Interviewer: The target is a DUF7455 domain-containing protein from Actinomycetes: MENTTETTKLLVSDRCDVCGAQAYMRVQLAGGELLFCAHHGNANKAKLEPITLEWHDQSSDLNQA

The starting antibody Fv has heavy (HC) and light (LC) chains, each numbered sequentially: VH: EVQLVESGAEVKKPGSSVKVSCKASGGNFNDYAISWVRQAPGQGLEWMGRIFPLFRVARYAQKFQGRVTITADESTSTAYMELSSLRSEDTAVYYCARTDLETYTPAFDYWGQGTTVTVSS VL: QSALTQPASVSGSLGQSVTISCTGTSSDLGRYKYFSWYQQHPGKAPNLMIYDTNRASGVSNRFSGSKSGNTASLTISGLQAEDEADYYCSSLDGNNRIVFGGGTKLTVL

Predicted structure:
Amino acid sequence: MENTTETTKLLVSDRCDVCGAQAYMRVQLAGGELLFCAHHGNANKAKLEPITLEWHDQSSDLNQA
Amino acid sequence: EVQLVESGAEVKKPGSSVKVSCKASGGNFNDYAISWVRQAPGQGLEWMGRIFPLFRVARYAQKFQGRVTITADESTSTAYMELSSLRSEDTAVYYCARTDLETYTPAFDYWGQGTTVTVSS
Amino acid sequence: QSALTQPASVSGSLGQSVTISCTGTSSDLGRYKYFSWYQQHPGKAPNLMIYDTNRASGVSNRFSGSKSGNTASLTISGLQAEDEADYYCSSLDGNNRIVFGGGTKLTVL
Repeated sequence: MENTTETTKLLVSDRCDVCGAQAYMRVQLAGGELLFCAHHGNANKAKLEPITLEWHDQSSDLNQA
Repeated sequence: EVQLVESGAEVKKPGSSVKVSCKASGGNFNDYAISWVRQAPGQGLEWMGRIFPLFRVARYAQKFQGRVTITADESTSTAYMELSSLRSEDTAVYYCARTDLETYTPAFDYWGQGTTVTVSS
Repeated sequence: QSALTQPASVSGSLGQSVTISCTGTSSDLGRYKYFSWYQQHPGKAPNLMIYDTNRASGVSNRFSGSKSGNTASLTISGLQAEDEADYYCSSLDGNNRIVFGGGTKLTVL
């Protein structure tokens, strides 16, 4: 059985750094990490993506009924 | 040319608070992460926390959670660190340091000169 | 905790080489490719010397950095008197915070 710790996986307890809602995006920058809800992640994507080391996006989970 | 200029030395009583400023010049302040790092006499460097001024989002070392508040004012290109409930062991030099987000290196390439905070009973 | 471990002191003679180690865990140095080294002379702010395997601007080619597994290393060749200082390593930790090593005093004999 494959054992992995999903270091980029976001949990319900992970909160958007801007507004405190549930985070669905983890953005690694040179200065550290930011967590975003889908709204704030998408709103800032154009500015942040060119300087992002790693962008993890779980926002597809929002489409679950 | 990037410069970080910190506010002057402070003498404080136990139980009070101190607020240190760090004014950046040169470069684009919104492209920075600003960290605060302290050093007690004869001791090592201790990271306290960091702010991304663009979002006004800060993260703190666990040791300082609940006592430290880091803020930024983009209009004056100034970051602030406030430490509350001061104790004698908070006597230290407090540095601000930046990471330029437009590089791919999580390193502190510019440092303030340090602000000496003395907490005496 | 994810404190980075450095020897408290190292020494070397003028003209020789020394290596300062910085040992972390799989959650910090072993997880991230990023690490940095800082030099601090008494009464001065720290200076960035090495970030990852690169030298910071203006830093002599006598300084080099490397990492293997959970251990980062700073090597200083051709030791000079002005290299006598405190040296700190730094990394991101598993909680996306910054950690420093405890520091190493380099004495040049």

Designer: All structures and effects described here are computed, not measured in experiments.

Interviewer: What does HC L54->M, in CDR-H2, do?

Designer: Predicted binding is essentially unchanged, so the baseline stays. Methionine lies against target K47 as leucine does, suggesting that either hydrophobic side chain suits that lysine's hydrocarbon stem.

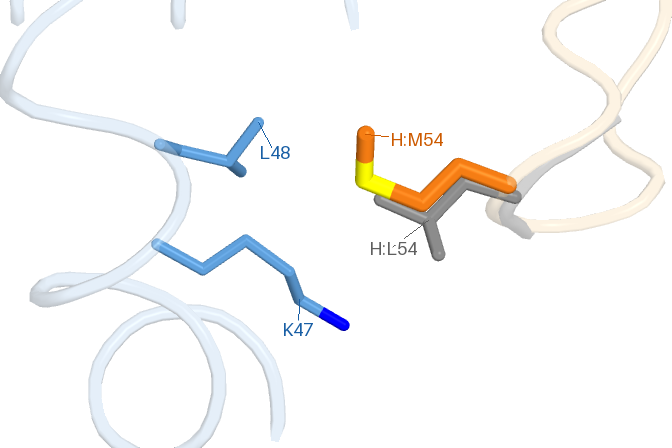
HC L54->M beside target K47 and L48, with the old side chain gray, the new one orange and target residues blue. In every panel, a dashed line is a polar contact in that particular model; only those that persist from model to model count as bonds in the text.

Interviewer: And LC N96->D, in CDR-L3?

Designer: It is predicted to improve binding and becomes the baseline. Both residues touch target G32 and E33 and hydrogen-bond to the E33 backbone. Aspartate also puts a negative charge near that glutamate, so the contacts don't explain the gain.

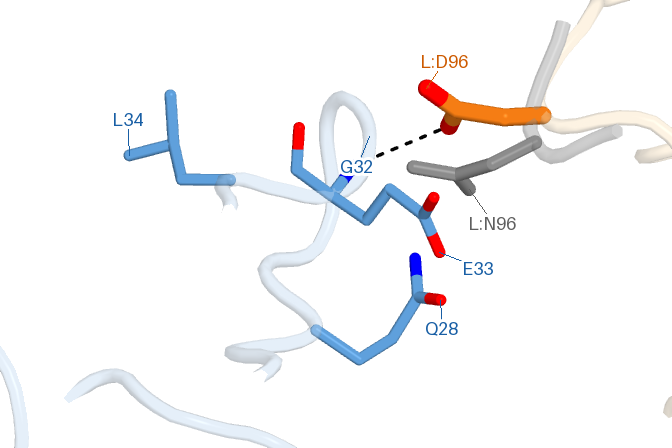
LC N96->D with target Q28, G32, E33 and L34.

Interviewer: What about HC F52->L/LC D96->N, in CDR-H2 and CDR-L3?

Designer: That is a predicted loss. The substitutions remove a ring resting on target L29, G31, G32 and L34 and undo the favorable aspartate. The design cannot be placed reliably on the target, leaving its new contacts unknown.

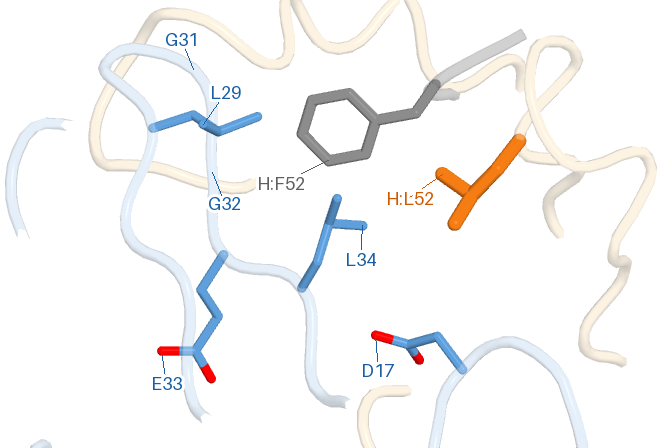
HC F52->L with target L29, G31, G32 and L34.

Interviewer: How does HC P106->M/LC D96->K fare?

Designer: It is predicted to impair binding. The CDR-H3 proline only grazes target A30, while the aspartate meets target G32 and E33. Lysine might seem a natural partner for E33, but no dependable complex emerges, and neither substitution can be blamed alone.

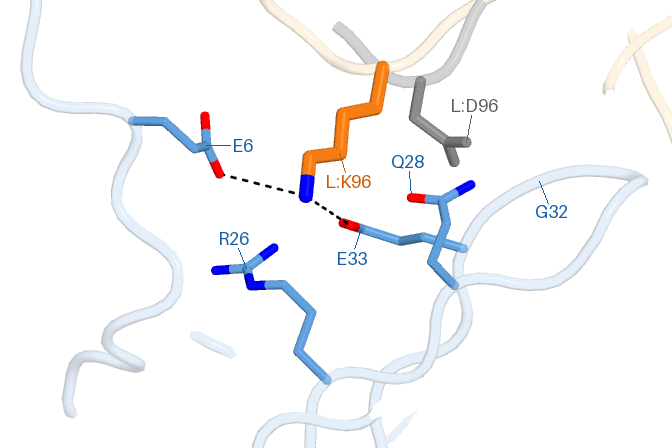
LC D96->K with target Q28, G32 and E33.

Interviewer: And HC F52->L by itself?

Designer: Predicted binding holds level, and the baseline keeps phenylalanine. Leucine loses target L29 but still covers G31, G32 and L34, so a ring appears dispensable. The earlier paired loss may therefore reflect LC D96->N or the combination.

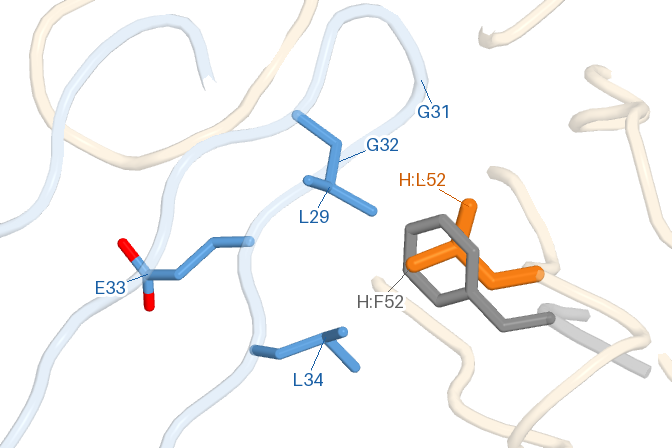
HC F52->L with target L29, G31, G32 and L34.

Interviewer: What happens with HC R50->K/F52->H, both in CDR-H2?

Designer: Binding is predicted to weaken. Lysine keeps arginine's hydrogen bond to the target G31 backbone, and histidine makes one to the G32 backbone. However, both stop nestling against G31, and histidine also gives up target L29. Poorer packing may outweigh the added polar contact.

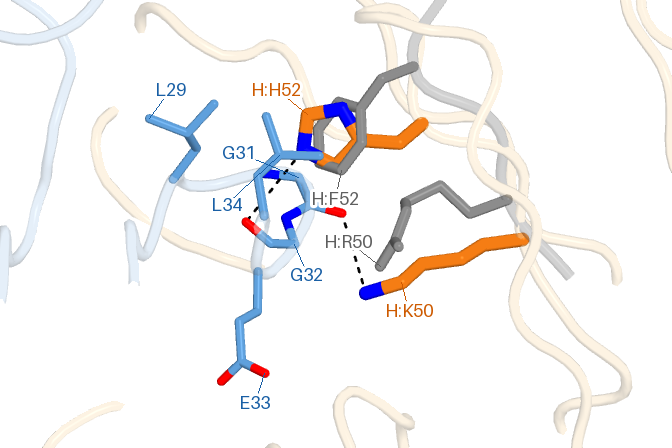
HC R50->K/F52->H with target L29, G31, G32 and L34.

Interviewer: And HC F52->Y?

Designer: This is a predicted loss, with no trustworthy binding arrangement. Tyrosine adds only a hydroxyl, which may be hard to accommodate where phenylalanine sits among target L29, G31, G32 and L34.

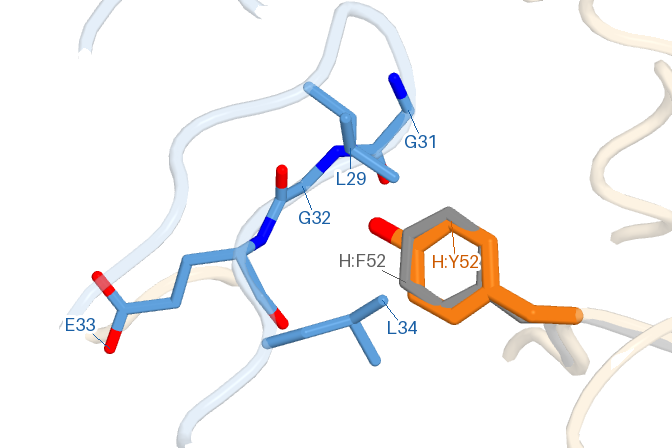
HC F52->Y with target L29, G31, G32 and L34.

Interviewer: What does LC D96->E do?

Designer: It is predicted to impair binding. Glutamate remains near the negative charge of target E33 but loses the hydrogen bond to its backbone and the contact with G32. The shorter side chain seems to fit better.

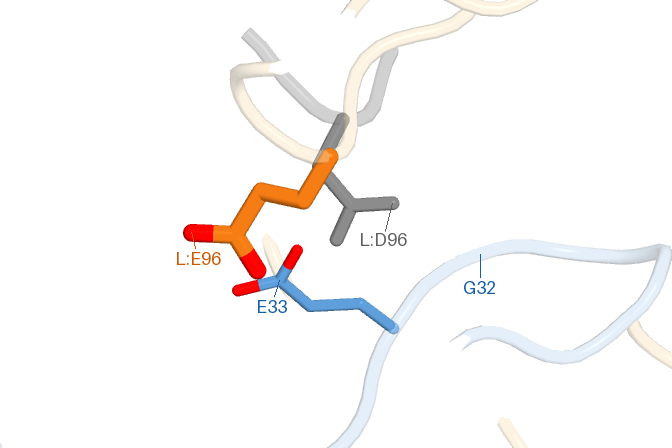
LC D96->E with target G32 and E33.

Interviewer: How about HC T99->I/LC L92->Y, in CDR-H3 and CDR-L3?

Designer: A predicted gain makes this the new baseline. Isoleucine covers target A30 and G31 as threonine does, but with a wholly nonpolar side chain. Tyrosine brushes target A30, G31 and G32, whereas leucine has no consistent contact, and LC Y32 now reaches target Q28. Fuller coverage of these small residues may help, though the credit cannot be divided.

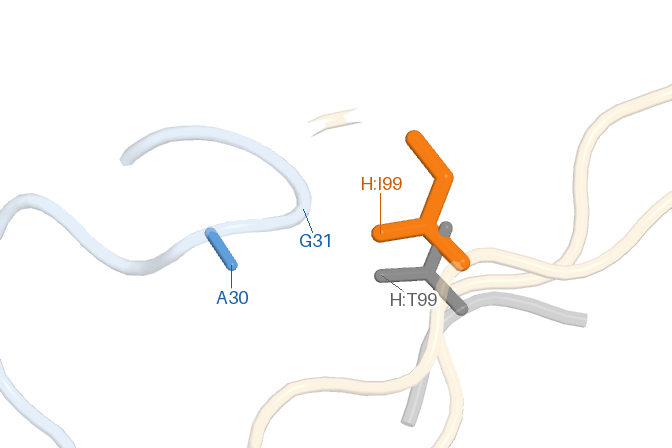
HC T99->I with target A30 and G31.

Interviewer: And HC V57->R/LC D96->N?

Designer: The pair is predicted to impair binding. In CDR-H2, arginine gains a salt bridge to target D17 but gives up valine's hydrophobic contact with L34. Asparagine still hydrogen-bonds to target E33 but loses G32. Since it is already the less favored residue there, arginine's own effect is unclear.

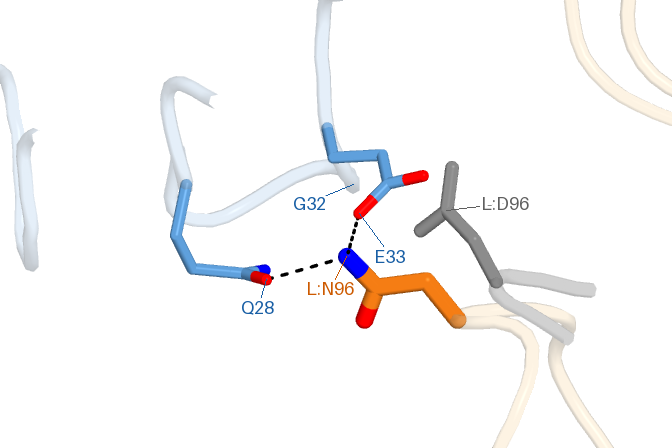
LC D96->N with target Q28, G32 and E33.

Interviewer: What comes of HC R59->Y, in CDR-H2?

Designer: A large predicted loss. Arginine forms salt bridges with target D17 and E33, whereas tyrosine touches E33 and hydrogen-bonds to its backbone. This acidic patch apparently prefers a positive charge.

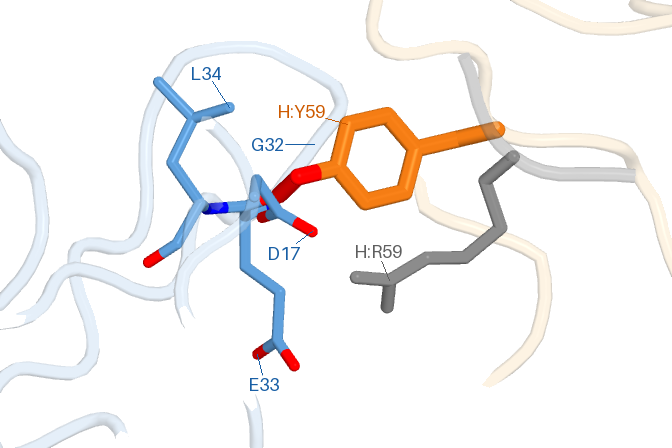
HC R59->Y with target D17 and E33.

Interviewer: And HC E102->Q/Y104->K, in CDR-H3?

Designer: This is predicted to improve binding greatly, and both substitutions join the baseline. Glutamine skims target I51 just as glutamate does. Lysine preserves tyrosine's hydrogen bond to the target P50 backbone and its contacts with I51 and L53. The loop becomes more positive, which might help, but such similar contacts don't account for the gain.

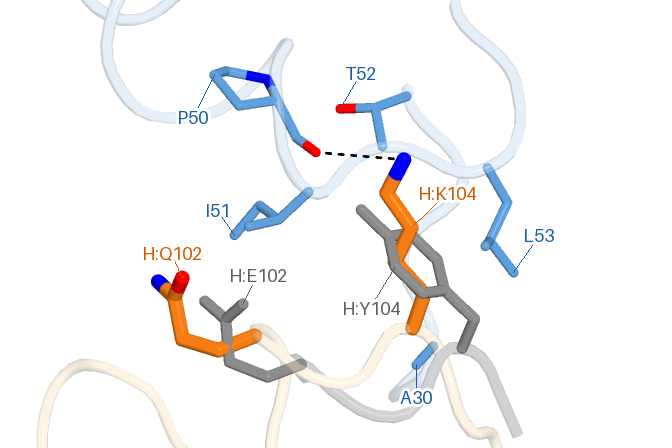
HC E102->Q/Y104->K with target P50, I51 and L53.

Interviewer: What about HC F52->R/LC D96->R?

Designer: Predicted binding falls sharply, and the design's placement is uncertain. One arginine replaces the ring beside hydrophobic target L29 and L34, and the other replaces the short aspartate at target G32 and E33. Long, charged side chains may fit poorly at either site.

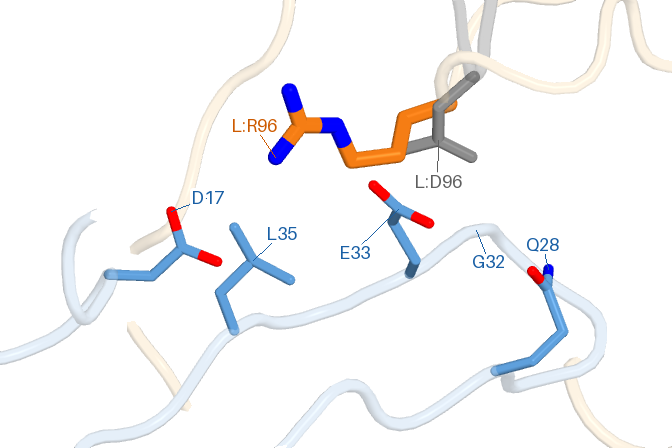
LC D96->R, laid onto the baseline's pose, with target Q28, G32 and E33.

Interviewer: How does HC L101->Y, in CDR-H3, fare?

Designer: It is predicted to impair binding severely. Tyrosine keeps leucine's contact with target L29 and adds I51, but HC R50 and LC Y92 both lose their hydrogen bonds to the target G31 backbone. The larger ring may disturb the neighboring fit.

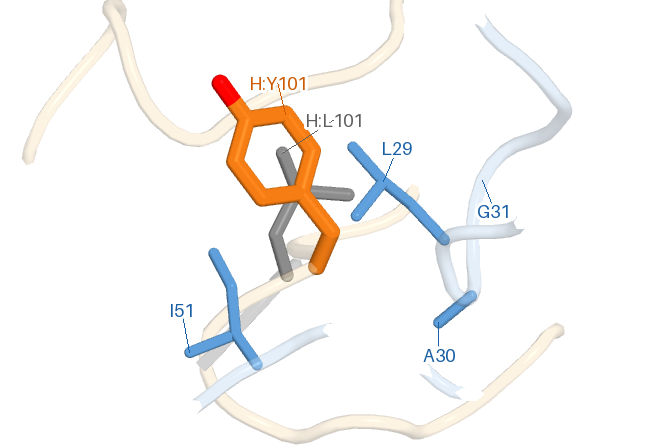
HC L101->Y with target L29, A30, G31 and I51.

Interviewer: And LC R31->H/Y32->H, in CDR-L1?

Designer: There is little predicted change, so the baseline stands. Histidine at LC 31 trades a salt bridge with target E54 for a hydrogen bond to T7. The other histidine loses tyrosine's contacts with target Q28 and E54. These interactions seem replaceable.

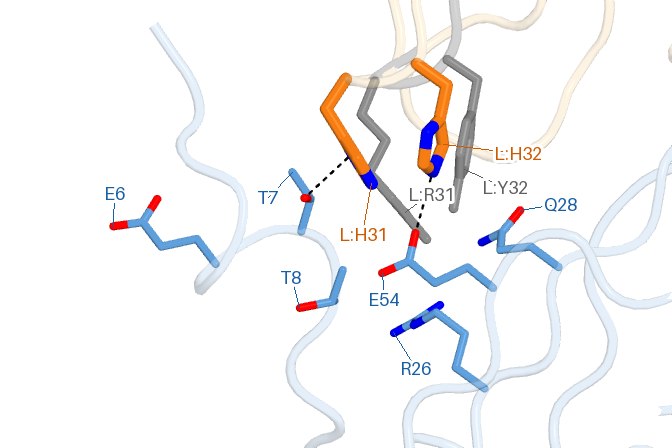
LC R31->H/Y32->H with target T7, Q28 and E54.

Interviewer: What does HC T105->H/LC Y92->H do?

Designer: Predicted binding is about the same, and neither substitution is kept. In CDR-H3, both threonine and histidine lightly touch target A30. Histidine at LC 92 gives up tyrosine's hydrogen bonds to the target A30 and G31 backbones, leaving only glancing contact. The contacts don't show why that costs so little.

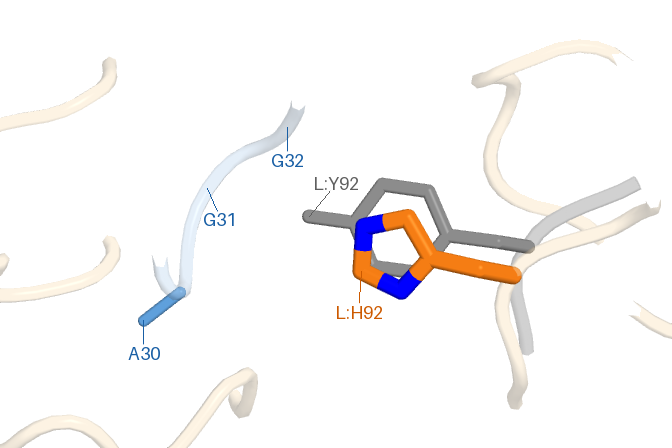
LC Y92->H with target A30, G31 and G32.

Interviewer: Which design is best overall?

Designer: The one carrying HC T99->I/E102->Q/Y104->K and LC L92->Y/N96->D. It has a confidently modelled interface and a large predicted gain over the start: VH: EVQLVESGAEVKKPGSSVKVSCKASGGNFNDYAISWVRQAPGQGLEWMGRIFPLFRVARYAQKFQGRVTITADESTSTAYMELSSLRSEDTAVYYCARIDLQTKTPAFDYWGQGTTVTVSS VL: QSALTQPASVSGSLGQSVTISCTGTSSDLGRYKYFSWYQQHPGKAPNLMIYDTNRASGVSNRFSGSKSGNTASLTISGLQAEDEADYYCSSYDGNDRIVFGGGTKLTVL

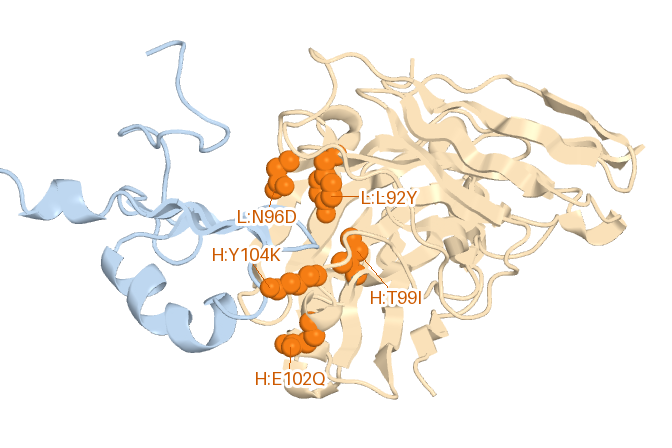
The whole final complex, with the target pale blue, the binder pale orange and side chains that differ from the start as orange spheres.

Interviewer: So what does this target want from a binder?

Designer: The predictions favor close coverage of target L29 through L34. That means hydrophobic side chains at HC 52, either phenylalanine or leucine, and at HC 101, preferably leucine, with HC R50 hydrogen-bonding to the target G31 backbone. HC F55, never varied, extends the hydrophobic surface to target F36 and L48.

They also favor arginine at HC 59 near target D17 and E33, although its salt bridges vary between models, and a short aspartate at LC 96. HC I99 with LC Y92, and HC Q102 with K104, are supported as pairs. HC 54 and CDR-L1 look more tolerant.

The predictions argue against tyrosine at HC 52, 59 or 101 and glutamate at LC 96. From paired substitutions only, they also discourage histidine or arginine at HC 52 and long, positive side chains at LC 96.